Binding a Reinekea TIGR01244 family phosphatase with an antibody Fv

The surface that the binder covers is a mixed patch: one face of a helix, the edge of nearby strands and the loops between them, with greasy side chains lying among strongly charged ones. It belongs to a TIGR01244 family phosphatase from Reinekea, and the sequence shown may be only one domain of it. Every structure and every ranking below comes from computation, not from a binding measurement.

Target sequence: MSWTQIADNYFVSPQITLADVEEASRQGFDTIICNRPDAEDPGQPTFEEISAAATRAGMACIHIPMVNINISSAQVEALKPIVAEDKKVLAYCRSGRRSAVLFEATTQG
Starting design, heavy-chain then light-chain variable domain: VH: EVQLVESGGGLVQPGGSLRLSCAASGFTYSILYSTWVRQAPGKGLEWVSVIIPAGNTNYADSVKGRFTISRHNSKNTLFLQMNSLRAEDTAVYYCARQTFSSEDQVWGQGTTVTVSS VL: DIQMTQSPSSLSASVGDRVTITCRASQSIEFDLNWYQQKPGKAPKLLIFAADNLFTGAPSRFSGSGSGTDFTLTISSLQPEDFATYYCQQDIFFTSWTFGQGTKLEIK

A model of the two together, with the target as the first chain:
Amino acid sequence: MSWTQIADNYFVSPQITLADVEEASRQGFDTIICNRPDAEDPGQPTFEEISAAATRAGMACIHIPMVNINISSAQVEALKPIVAEDKKVLAYCRSGRRSAVLFEATTQG
Amino acid sequence: EVQLVESGGGLVQPGGSLRLSCAASGFTYSILYSTWVRQAPGKGLEWVSVIIPAGNTNYADSVKGRFTISRHNSKNTLFLQMNSLRAEDTAVYYCARQTFSSEDQVWGQGTTVTVSS
Amino acid sequence: DIQMTQSPSSLSASVGDRVTITCRASQSIEFDLNWYQQKPGKAPKLLIFAADNLFTGAPSRFSGSGSGTDFTLTISSLQPEDFATYYCQQDIFFTSWTFGQGTKLEIK
Repeated sequence: MSWTQIADNYFVSPQITLADVEEASRQGFDTIICNRPDAEDPGQPTFEEISAAATRAGMACIHIPMVNINISSAQVEALKPIVAEDKKVLAYCRSGRRSAVLFEATTQG
Repeated sequence: EVQLVESGGGLVQPGGSLRLSCAASGFTYSILYSTWVRQAPGKGLEWVSVIIPAGNTNYADSVKGRFTISRHNSKNTLFLQMNSLRAEDTAVYYCARQTFSSEDQVWGQGTTVTVSS
Repeated sequence: DIQMTQSPSSLSASVGDRVTITCRASQSIEFDLNWYQQKPGKAPKLLIFAADNLFTGAPSRFSGSGSGTDFTLTISSLQPEDFATYYCQQDIFFTSWTFGQGTKLEIK
């Protein structure tokens, strides 16, 4: 588990497992953000699998896929309302970097 | 204009300690993540340490346990505390500040550390 | 640890030549590859970020390409001021960096 806090209520992570979803619930996370497109690596859990686990554990789960760190306005606009709710967020992609870049874009400007 | 200026380098004996500073004008380190990179004479660039906006830190294996990165946001200053210095720590030490995307990046000019008897 | 291997280690070329430098990562780093130029006695300067994005103010004769493990820096028409050492650097795990060993470019 390599969850990196980048703001008061915002954490980023490499690819999470189903067990990580349960741990995020125990740690009081409200929302999981998936910034990873499906099928980037063999054996990667799909967004649907993670989302189903998040729902069973009482968390929201939202897909904002990014193929690289070049951010679209659509991606920023999708994340802004979630950040504005000031909830505890765990965002992930393959390494966590795309997730950090997208969060950074919502705070600039 | 944003500038980074390193200081605190010098000659120190093996086993000694030294504290490097990186002073910034025009911004606060608490917003952006900051790194130390070193370059031994005639050698390539080597990452040393990072501190991210939330305060988390990380270190290269070669310095872990001996070096500590920190910052003082009210002073706009990044520090590298270097303990138990070895000859192989001899290098020019650069500080750098950047966004997570690397799209906005600034480097200092470096400060020289020489570890020699 | 991700190892970054540059090729060649050094290279001589003439003004006007097309120059290619390669960088290979020991495991996939997606697009998270930066290229730097460093002149003697100076701090490194970022040229390319995220594999193929030209850094603001870098000359347009520099371009980057690649993804995954294999990356290329290209100088389309070498200029006298391009004498320098070039480094690739990965930052896929933004909490750590790894530099390649460098490529020294000498102008004939």

Numbering runs sequentially along each chain. In the starting design, heavy-chain Phe100 sits at the centre, packing on target Ile6, Ala100, Val101 and Glu104. Light-chain Asp32 and Asp91 form salt bridges with target Arg97, and light-chain Glu30 does so with target Arg94 and Arg98. Light-chain Phe94 covers target Thr4, Val12, Arg97 and Ala100.

Is light-chain aspartate 91 to serine, together with light-chain isoleucine 92 to leucine, a gain-of-affinity substitution?

Result: No, it is predicted to reduce affinity, and the starting design remains the best design so far. Both residues are in CDR-L3. Asp91 makes a salt bridge with target Arg97, while Ser91 keeps only a hydrogen bond. Ile92 packs on target Ser95, and Leu92 makes little contact there. A likely reason is the lost negative charge opposite Arg97, though the two changes are not separated.

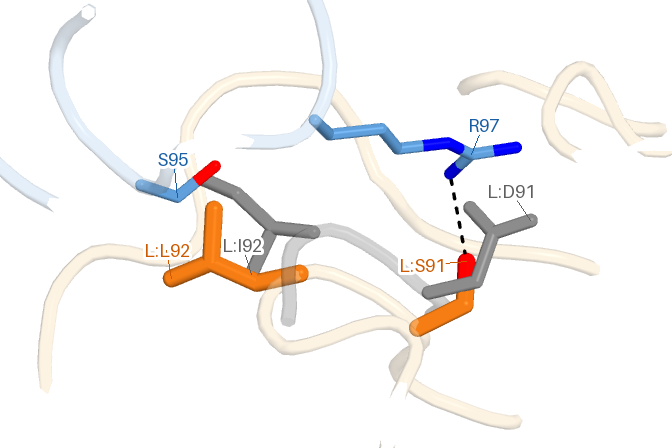
Light-chain Ile92 to leucine and Asp91 to serine, with the old side chains gray, the new ones orange and target Ser95 and Arg97 blue. These views use one predicted model apiece and draw its polar contacts as dashes; some don't hold up in repeat predictions, and the text doesn't count them.

Summarise the binding consequence of the variant with heavy-chain serine 101 to glutamate and light-chain glutamate 30 to glutamine.

Result: Greatly reduced binding is predicted, so neither substitution is kept. Ser101, in CDR-H3, packs on target Val101 and its backbone hydrogen-bonds to Arg97. Glu30, in CDR-L1, pairs with target Arg94 and Arg98 but lies near the like-charged Glu40. The model finds no reliable placement for the variant, so its new contacts cannot be read. Glutamine's missing charge may contribute.

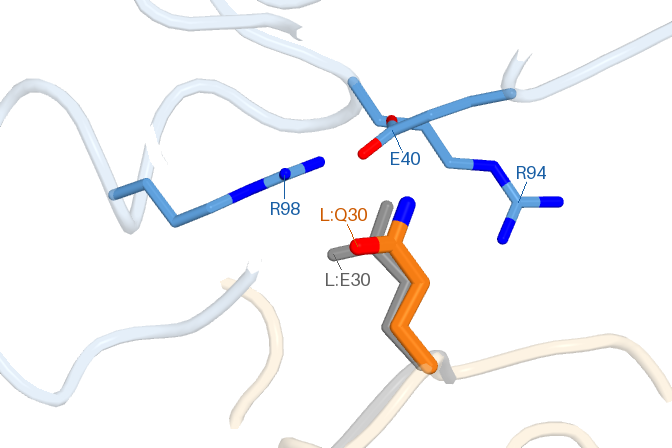
Light-chain Glu30 to glutamine, laid onto the earlier design's pose, with target Glu40, Arg94 and Arg98.

State how heavy-chain asparagine 56 to aspartate with light-chain phenylalanine 94 to methionine alters the interaction between the binder and the target.

Result: It is predicted to leave the interaction about unaltered, and the best design so far stands. In CDR-H2, Asn56 only grazes target Gln5, whereas Asp56 hydrogen-bonds to that residue's backbone. In CDR-L3, Met94 still packs on target Arg97 and Ala100 but gives up Thr4 and Val12. The gain and the loss may offset each other.

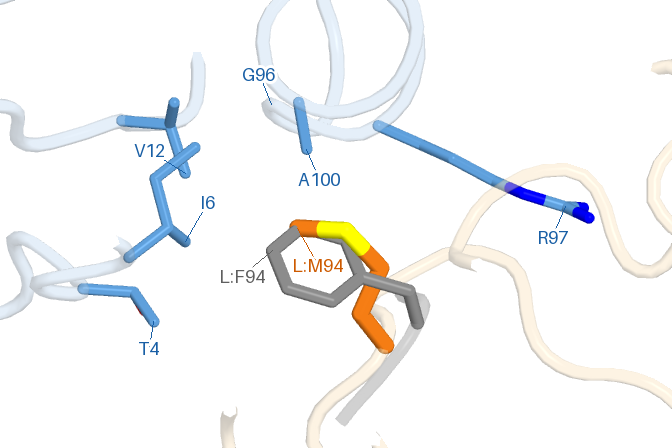
Light-chain Phe94 to methionine, with target Thr4, Ile6, Val12, Gly96, Arg97 and Ala100.

Would light-chain alanine 50 to leucine plus light-chain threonine 95 to isoleucine be considered an affinity-maturing change?

Result: No, predicted affinity stays flat, and the pair is not carried forward. In CDR-L2, Ala50 packs on target Ile69, and the larger Leu50 reaches Arg97 as well. In CDR-L3, residue 95 touches target Thr4 only lightly before and after. Elsewhere, heavy-chain Ser101 and Ser102 lose their hydrogen bonds to Arg97, which may cancel the added packing.

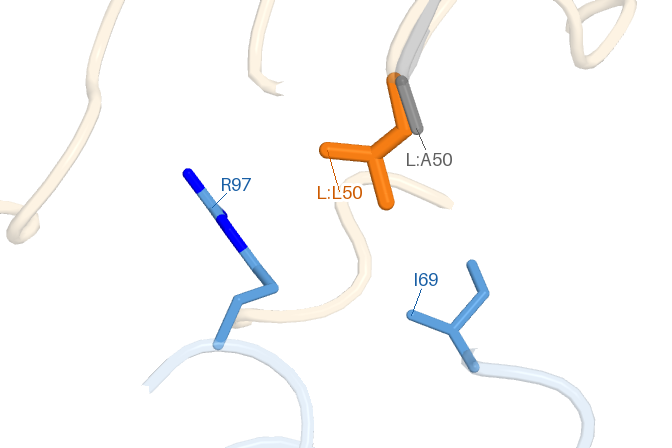
Light-chain Ala50 to leucine, the old binder laid onto the new pose, with target Ile69 and Arg97.

Is it correct to say that the variant with heavy-chain phenylalanine 100 to glutamine and light-chain serine 28 to proline outperforms the best design so far in binding the target?

Result: Incorrect; it is predicted to underperform by a wide margin, and the best design so far is unchanged. Phe100 is the CDR-H3 side chain packed on target Ile6, Ala100, Val101 and Glu104. Ser28, in CDR-L1, only brushes Arg94. No dependable pose emerges for the variant. Putting a polar amide where an aromatic ring packs on greasy residues is a plausible cause.

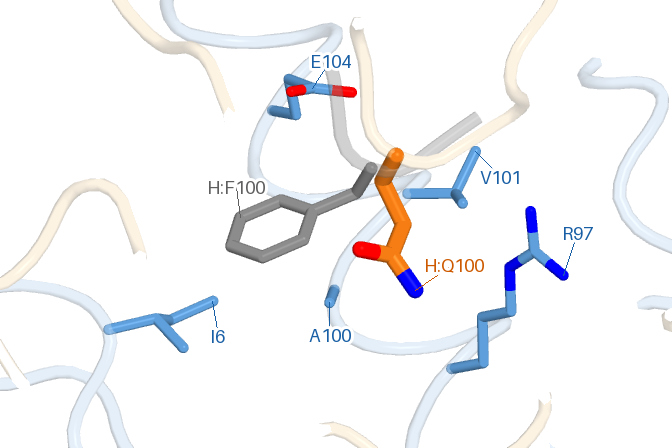
Heavy-chain Phe100 to glutamine, with target Ile6, Arg97, Ala100, Val101 and Glu104.

Is heavy-chain isoleucine 52 to threonine, combined with heavy-chain serine 101 to phenylalanine, a gain-of-affinity substitution?

Result: No, a large loss of affinity is predicted, and both substitutions are dropped. Ile52, in CDR-H2, lies lightly against target Thr4, Gln5 and Ile6. Ser101 is a small CDR-H3 residue against Val101, with a backbone hydrogen bond to Arg97. The variant has no trustworthy modelled position. Phenylalanine's bulk may not fit where serine sits, but the pair leaves the blame unassigned.

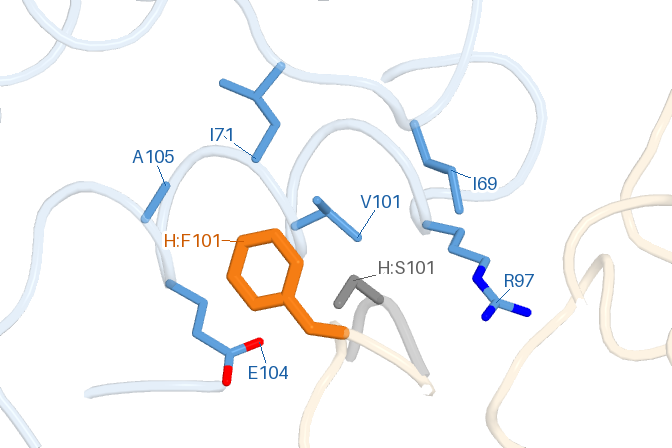
Heavy-chain Ser101 to phenylalanine, with target Ile69, Ile71, Arg97, Val101, Glu104 and Ala105.

Summarise the binding consequence of the variant with heavy-chain phenylalanine 100 to tyrosine and heavy-chain serine 102 to isoleucine.

Result: Reduced binding is predicted, and the best design so far stays in place. Tyr100 keeps its packing on target Ile6, Ala100 and Glu104 and its backbone hydrogen bonds to Arg97 and Glu104, but no longer packs on Val101. Ser102, also in CDR-H3, hydrogen-bonds to Arg97, and Ile102 hardly meets it. Tyrosine's extra polar group may suit the greasy Val101 less well.

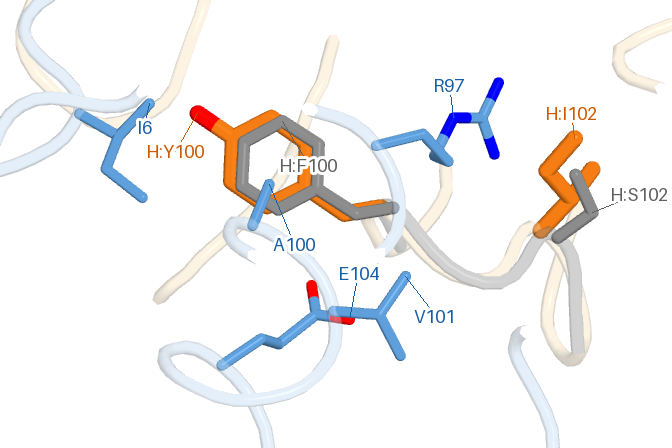
Heavy-chain Phe100 to tyrosine and Ser102 to isoleucine, with target Ile6, Arg97, Ala100, Val101 and Glu104.

State how heavy-chain phenylalanine 100 to lysine with light-chain isoleucine 92 to tyrosine alters the interaction between the binder and the target.

Result: The interaction is predicted to be strongly diminished, so the pair is set aside. Lys100 keeps the backbone hydrogen bonds to target Arg97 and Glu104, but its side chain packs only on Arg97 and Ala100, leaving Ile6 and Val101. Tyr92 loses Ile92's hold on Ser95. Lysine also brings a positive charge towards Arg97, a likely source of repulsion.

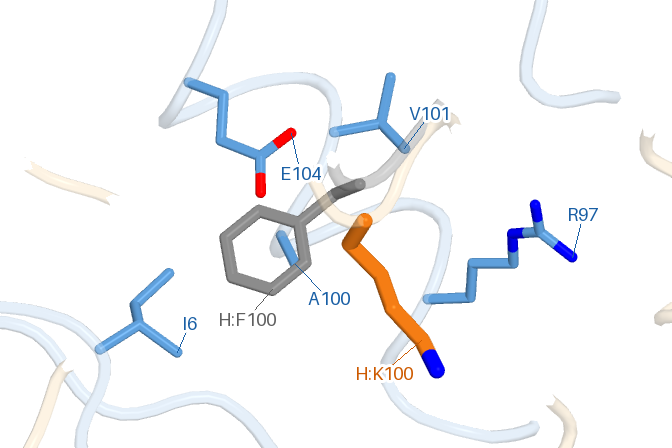
Heavy-chain Phe100 to lysine, with target Ile6, Arg97, Ala100, Val101 and Glu104.

Would heavy-chain alanine 54 to methionine plus light-chain glutamate 30 to aspartate be considered an affinity-maturing change?

Result: Yes, it is predicted to mature affinity, and this pair becomes the best design so far. In CDR-H2, Ala54 packs on target Gln5 and Ile6, and the longer Met54 adds Ala7. In CDR-L1, Asp30 keeps the salt bridge with Arg94, gives up Arg98 and is no longer close to Glu40. Less repulsion from Glu40 may help, but the two contributions are not isolated.

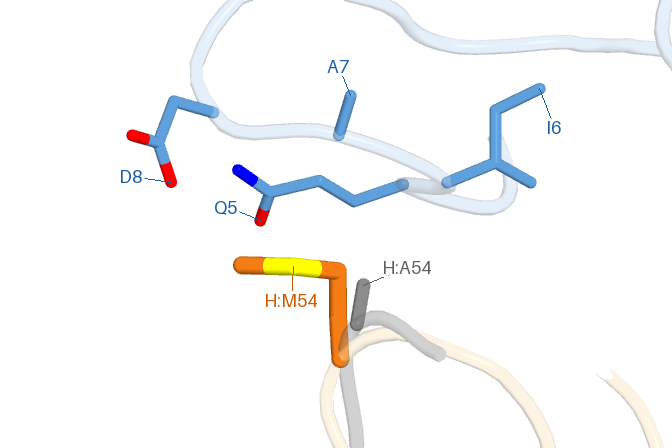
Heavy-chain Ala54 to methionine, with target Gln5, Ile6, Ala7 and Asp8.

Is it correct to say that the variant with heavy-chain proline 53 to asparagine and light-chain alanine 50 to methionine outperforms the best design so far in binding the target?

Result: Correct; it is predicted to outperform it, and both substitutions are carried forward. Pro53, in CDR-H2, scarcely meets target Ile6, while Asn53 hydrogen-bonds to its backbone. Met50 packs on Ile69 and Arg97, where Ala50 has only Ile69. Heavy-chain Ile52 and Asn56 gain contacts with Ile6 and Gln5, although Met54 loses its own. Asparagine's polar side chain probably suits the exposed backbone better than proline.

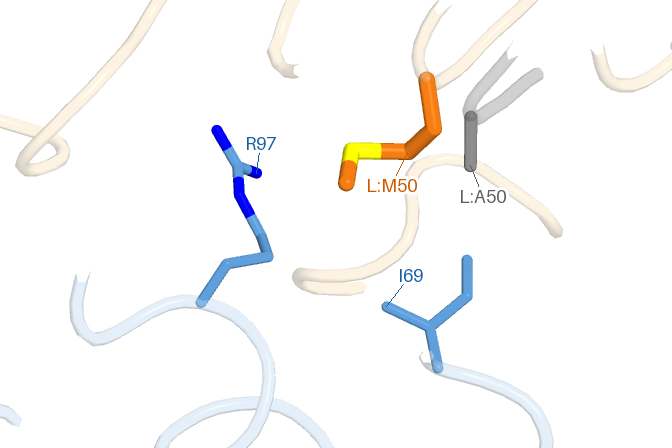
Light-chain Ala50 to methionine, with target Ile69 and Arg97.

Is heavy-chain isoleucine 52 to phenylalanine, together with heavy-chain asparagine 56 to serine, a gain-of-affinity substitution?

Result: No, a large drop in affinity is predicted, and the best design so far holds. In CDR-H2, Ile52 packs on target Ile6, whereas Phe52 only skims Glu104. Asn56 hydrogen-bonds to the backbone of Gln5, and Ser56 has no lasting contact. The whole pose moves, and light-chain contacts with Thr4, Ser95 and Arg97 go too. Phenylalanine's size may force the shift.

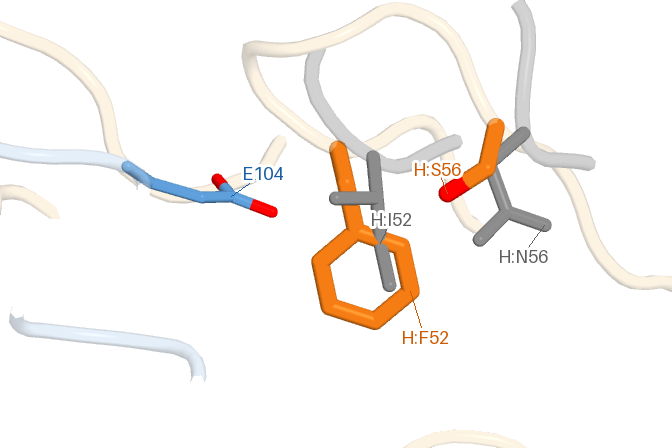
Heavy-chain Ile52 to phenylalanine and Asn56 to serine, the old binder laid onto the new pose, with target Glu104.

Summarise the binding consequence of the variant with heavy-chain phenylalanine 100 to leucine and light-chain asparagine 53 to tyrosine.

Result: Much reduced binding is predicted, and neither substitution is retained. Phe100 still packs on target Ile6, Ala100, Val101 and Glu104, while light-chain Asn53, in CDR-L2, has no steady contact. The model cannot place the variant with confidence. Leucine is greasy but lacks the flat aromatic ring, which may matter here. The effect of Tyr53 alone stays unknown.

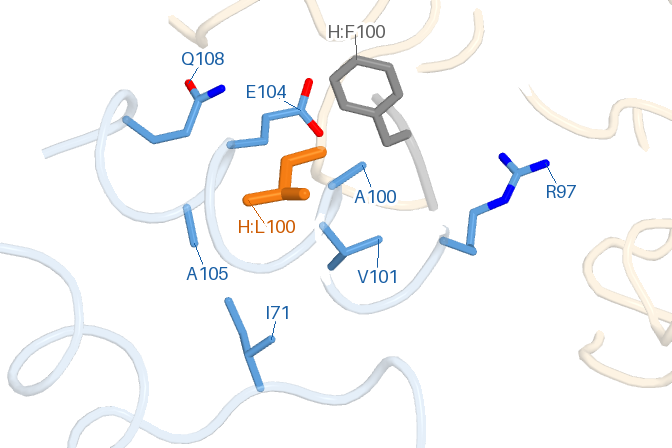
Heavy-chain Phe100 to leucine, laid onto the earlier design's pose, with target Ile71, Arg97, Ala100, Val101, Glu104, Ala105 and Gln108.

State how heavy-chain asparagine 56 to aspartate with light-chain phenylalanine 94 to methionine, now placed in the improved design, alters the interaction between the binder and the target.

Result: The interaction is predicted to be diminished, and the best design so far is kept. Asn56 already hydrogen-bonds to the backbone of target Gln5, so Asp56 adds only packing. Met94 again loses Thr4 and Val12, and light-chain Phe93 loses its backbone hydrogen bond to Thr4. This pair ranks level in the starting design, perhaps because Asp56 brings a new hydrogen bond there.

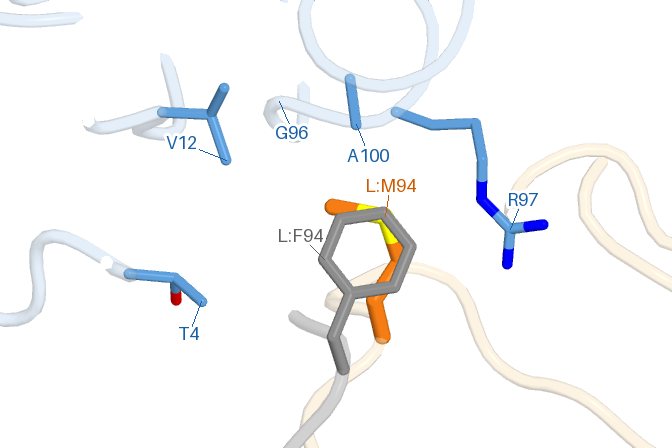
Light-chain Phe94 to methionine, with target Thr4, Val12, Gly96, Arg97 and Ala100.

Would heavy-chain phenylalanine 100 to histidine plus heavy-chain serine 101 to aspartate be considered an affinity-maturing change?

Result: No, it is predicted to erode affinity badly, and the best design so far remains. Phe100 has its usual packing on the target helix and Ile6, and Ser101 rests lightly near Ile69 and Val101. The variant yields no pose worth trusting. Both replacements are more polar than a greasy setting favours, a reasonable but unproven explanation.

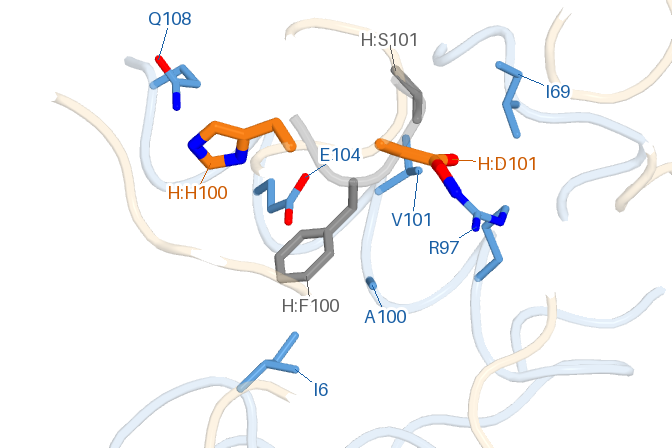
Heavy-chain Phe100 to histidine and Ser101 to aspartate, with target Ile6, Ile69, Arg97, Ala100, Val101, Glu104 and Gln108.

Is it correct to say that the variant with heavy-chain asparagine 53 to phenylalanine and light-chain phenylalanine 31 to leucine outperforms the best design so far in binding the target?

Result: Incorrect; it is predicted to fall far short, and the pair is discarded. Asn53 hydrogen-bonds to the backbone of target Ile6, whereas Phe53 packs on Ala7 instead. Light-chain residue 31, in CDR-L1, goes from a light touch on Arg94 to none. Ile52 and Asn56 also lose their contacts. Phenylalanine cannot replace asparagine's side-chain hydrogen bond, which may be part of the cost.

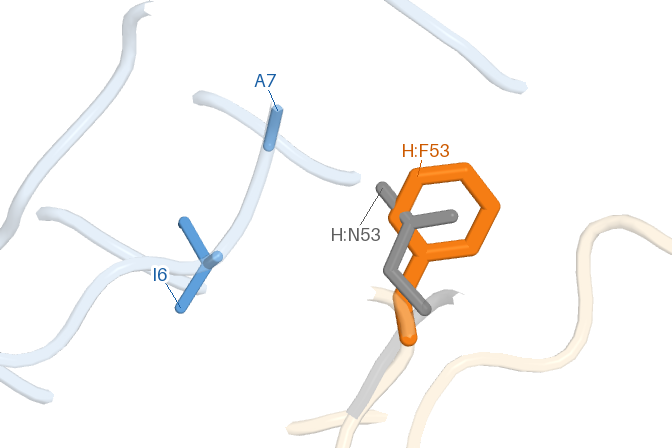
Heavy-chain Asn53 to phenylalanine, with target Ile6 and Ala7.

Is heavy-chain glutamine 98 to arginine, combined with light-chain phenylalanine 94 to lysine, a gain-of-affinity substitution?

Result: No, affinity is predicted to fall heavily, and the best design so far is untouched. In CDR-H3, Gln98 lightly meets target Glu104, but Arg98 ends up near the like-charged Arg97. Lys94 packs on and hydrogen-bonds to Thr4, losing Val12, Arg97 and Ala100. The pose shifts as well. Adding two positive charges around Arg97 is a likely problem.

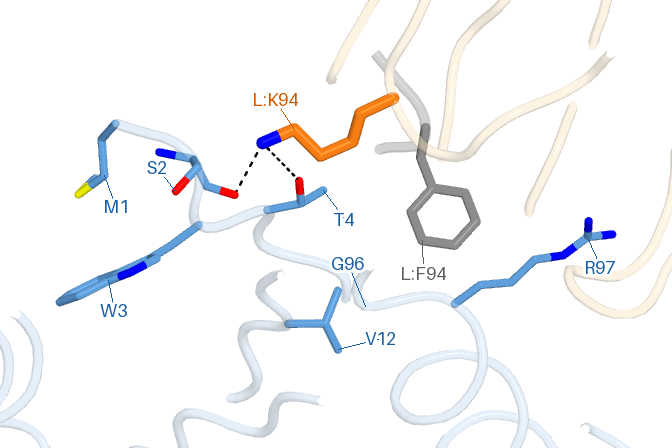
Light-chain Phe94 to lysine, with target Met1, Ser2, Trp3, Thr4, Val12, Gly96 and Arg97.

Summarise the binding consequence of the variant with heavy-chain serine 102 to glycine and light-chain asparagine 53 to tyrosine.

Result: Enhanced binding is predicted, and this pair becomes the best design so far. Heavy-chain residue 102 has no steady contact before or after. Light-chain Asn53 has none either, but Tyr53 packs on target Ile69 and Asn70 and hydrogen-bonds to Asn70. Tyrosine offers both a ring and a polar group, which probably suits this loop, though glycine's share is not isolated.

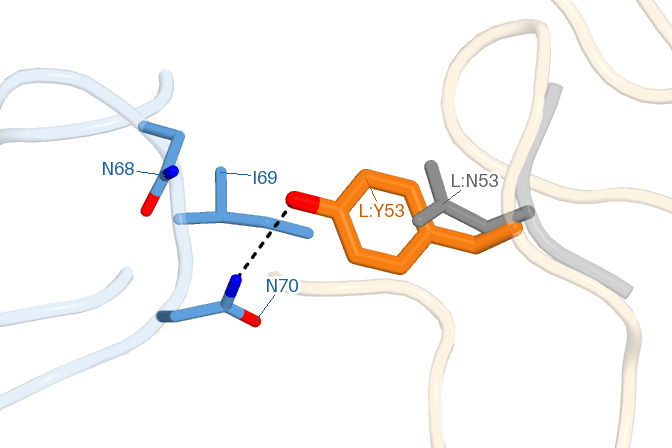
Light-chain Asn53 to tyrosine, with target Asn68, Ile69 and Asn70.

State how heavy-chain leucine 32 to tyrosine with heavy-chain phenylalanine 100 to leucine alters the interaction between the binder and the target.

Result: The interaction is predicted to be diminished, and the best design so far is retained. Residue 32, in CDR-H1, has no steady target contact in either form. Leu100 keeps its backbone hydrogen bonds and its packing on Ile6, Ala100 and Glu104 but loses Val101. Heavy-chain Thr99 also loses Glu104. The smaller, non-aromatic side chain probably fills the site less well.

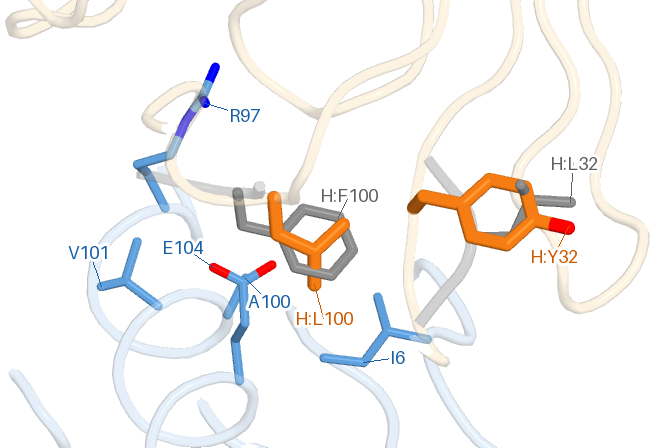
Heavy-chain Phe100 to leucine and Leu32 to tyrosine, with target Ile6, Arg97, Ala100, Val101 and Glu104.

The overall best is therefore the design that adds heavy-chain Gly102 and light-chain Tyr53 to the earlier gains: heavy-chain Asn53 and Met54, and light-chain Asp30 and Met50. It is predicted to be far better than the starting design, with a confident modelled interface.

Final design: VH: EVQLVESGGGLVQPGGSLRLSCAASGFTYSILYSTWVRQAPGKGLEWVSVIINMGNTNYADSVKGRFTISRHNSKNTLFLQMNSLRAEDTAVYYCARQTFSGEDQVWGQGTTVTVSS VL: DIQMTQSPSSLSASVGDRVTITCRASQSIDFDLNWYQQKPGKAPKLLIFMADYLFTGAPSRFSGSGSGTDFTLTISSLQPEDFATYYCQQDIFFTSWTFGQGTKLEIK

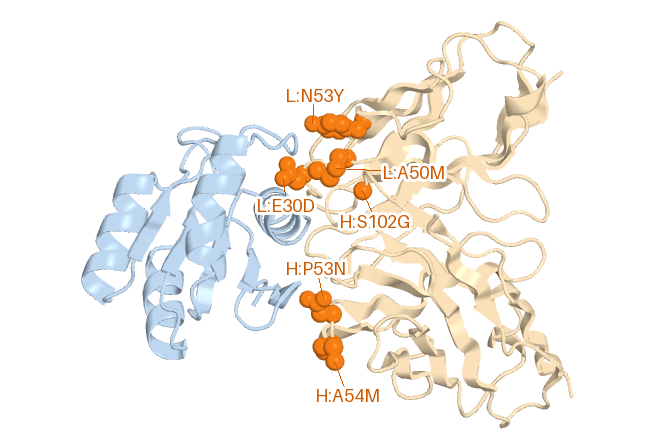
The whole final complex, target pale blue and binder pale orange, with the side chains that differ from the start as orange spheres.

What the predictions favor at this target is a greasy, aromatic centre ringed by acidic and polar contacts. Heavy-chain position 100 calls for phenylalanine: tyrosine, leucine, glutamine, lysine and histidine all rank lower, though always with a partner change. Light-chain position 94 also favors phenylalanine, since methionine is level at first and worse later, and lysine fares far worse. Heavy-chain position 52 seems to want isoleucine, and position 101 a small residue; glutamate, aspartate and phenylalanine all appear there in failing pairs.

Target Arg94 and Arg97 want negative charge. Aspartate at light-chain positions 30, 32 and 91 supplies it in the final model, although position 32 is never varied. Around the edge, light-chain Met50 and Tyr53 cover Ile69, and Tyr53 also reaches Asn70. Heavy-chain Asn53 arrives in a gaining pair, and replacing it with phenylalanine accompanies a large loss. These gains all come in pairs, so the credit stays shared. The things to avoid are added positive charge near Arg97, polar replacements for the central phenylalanine, and bulk at heavy-chain position 101.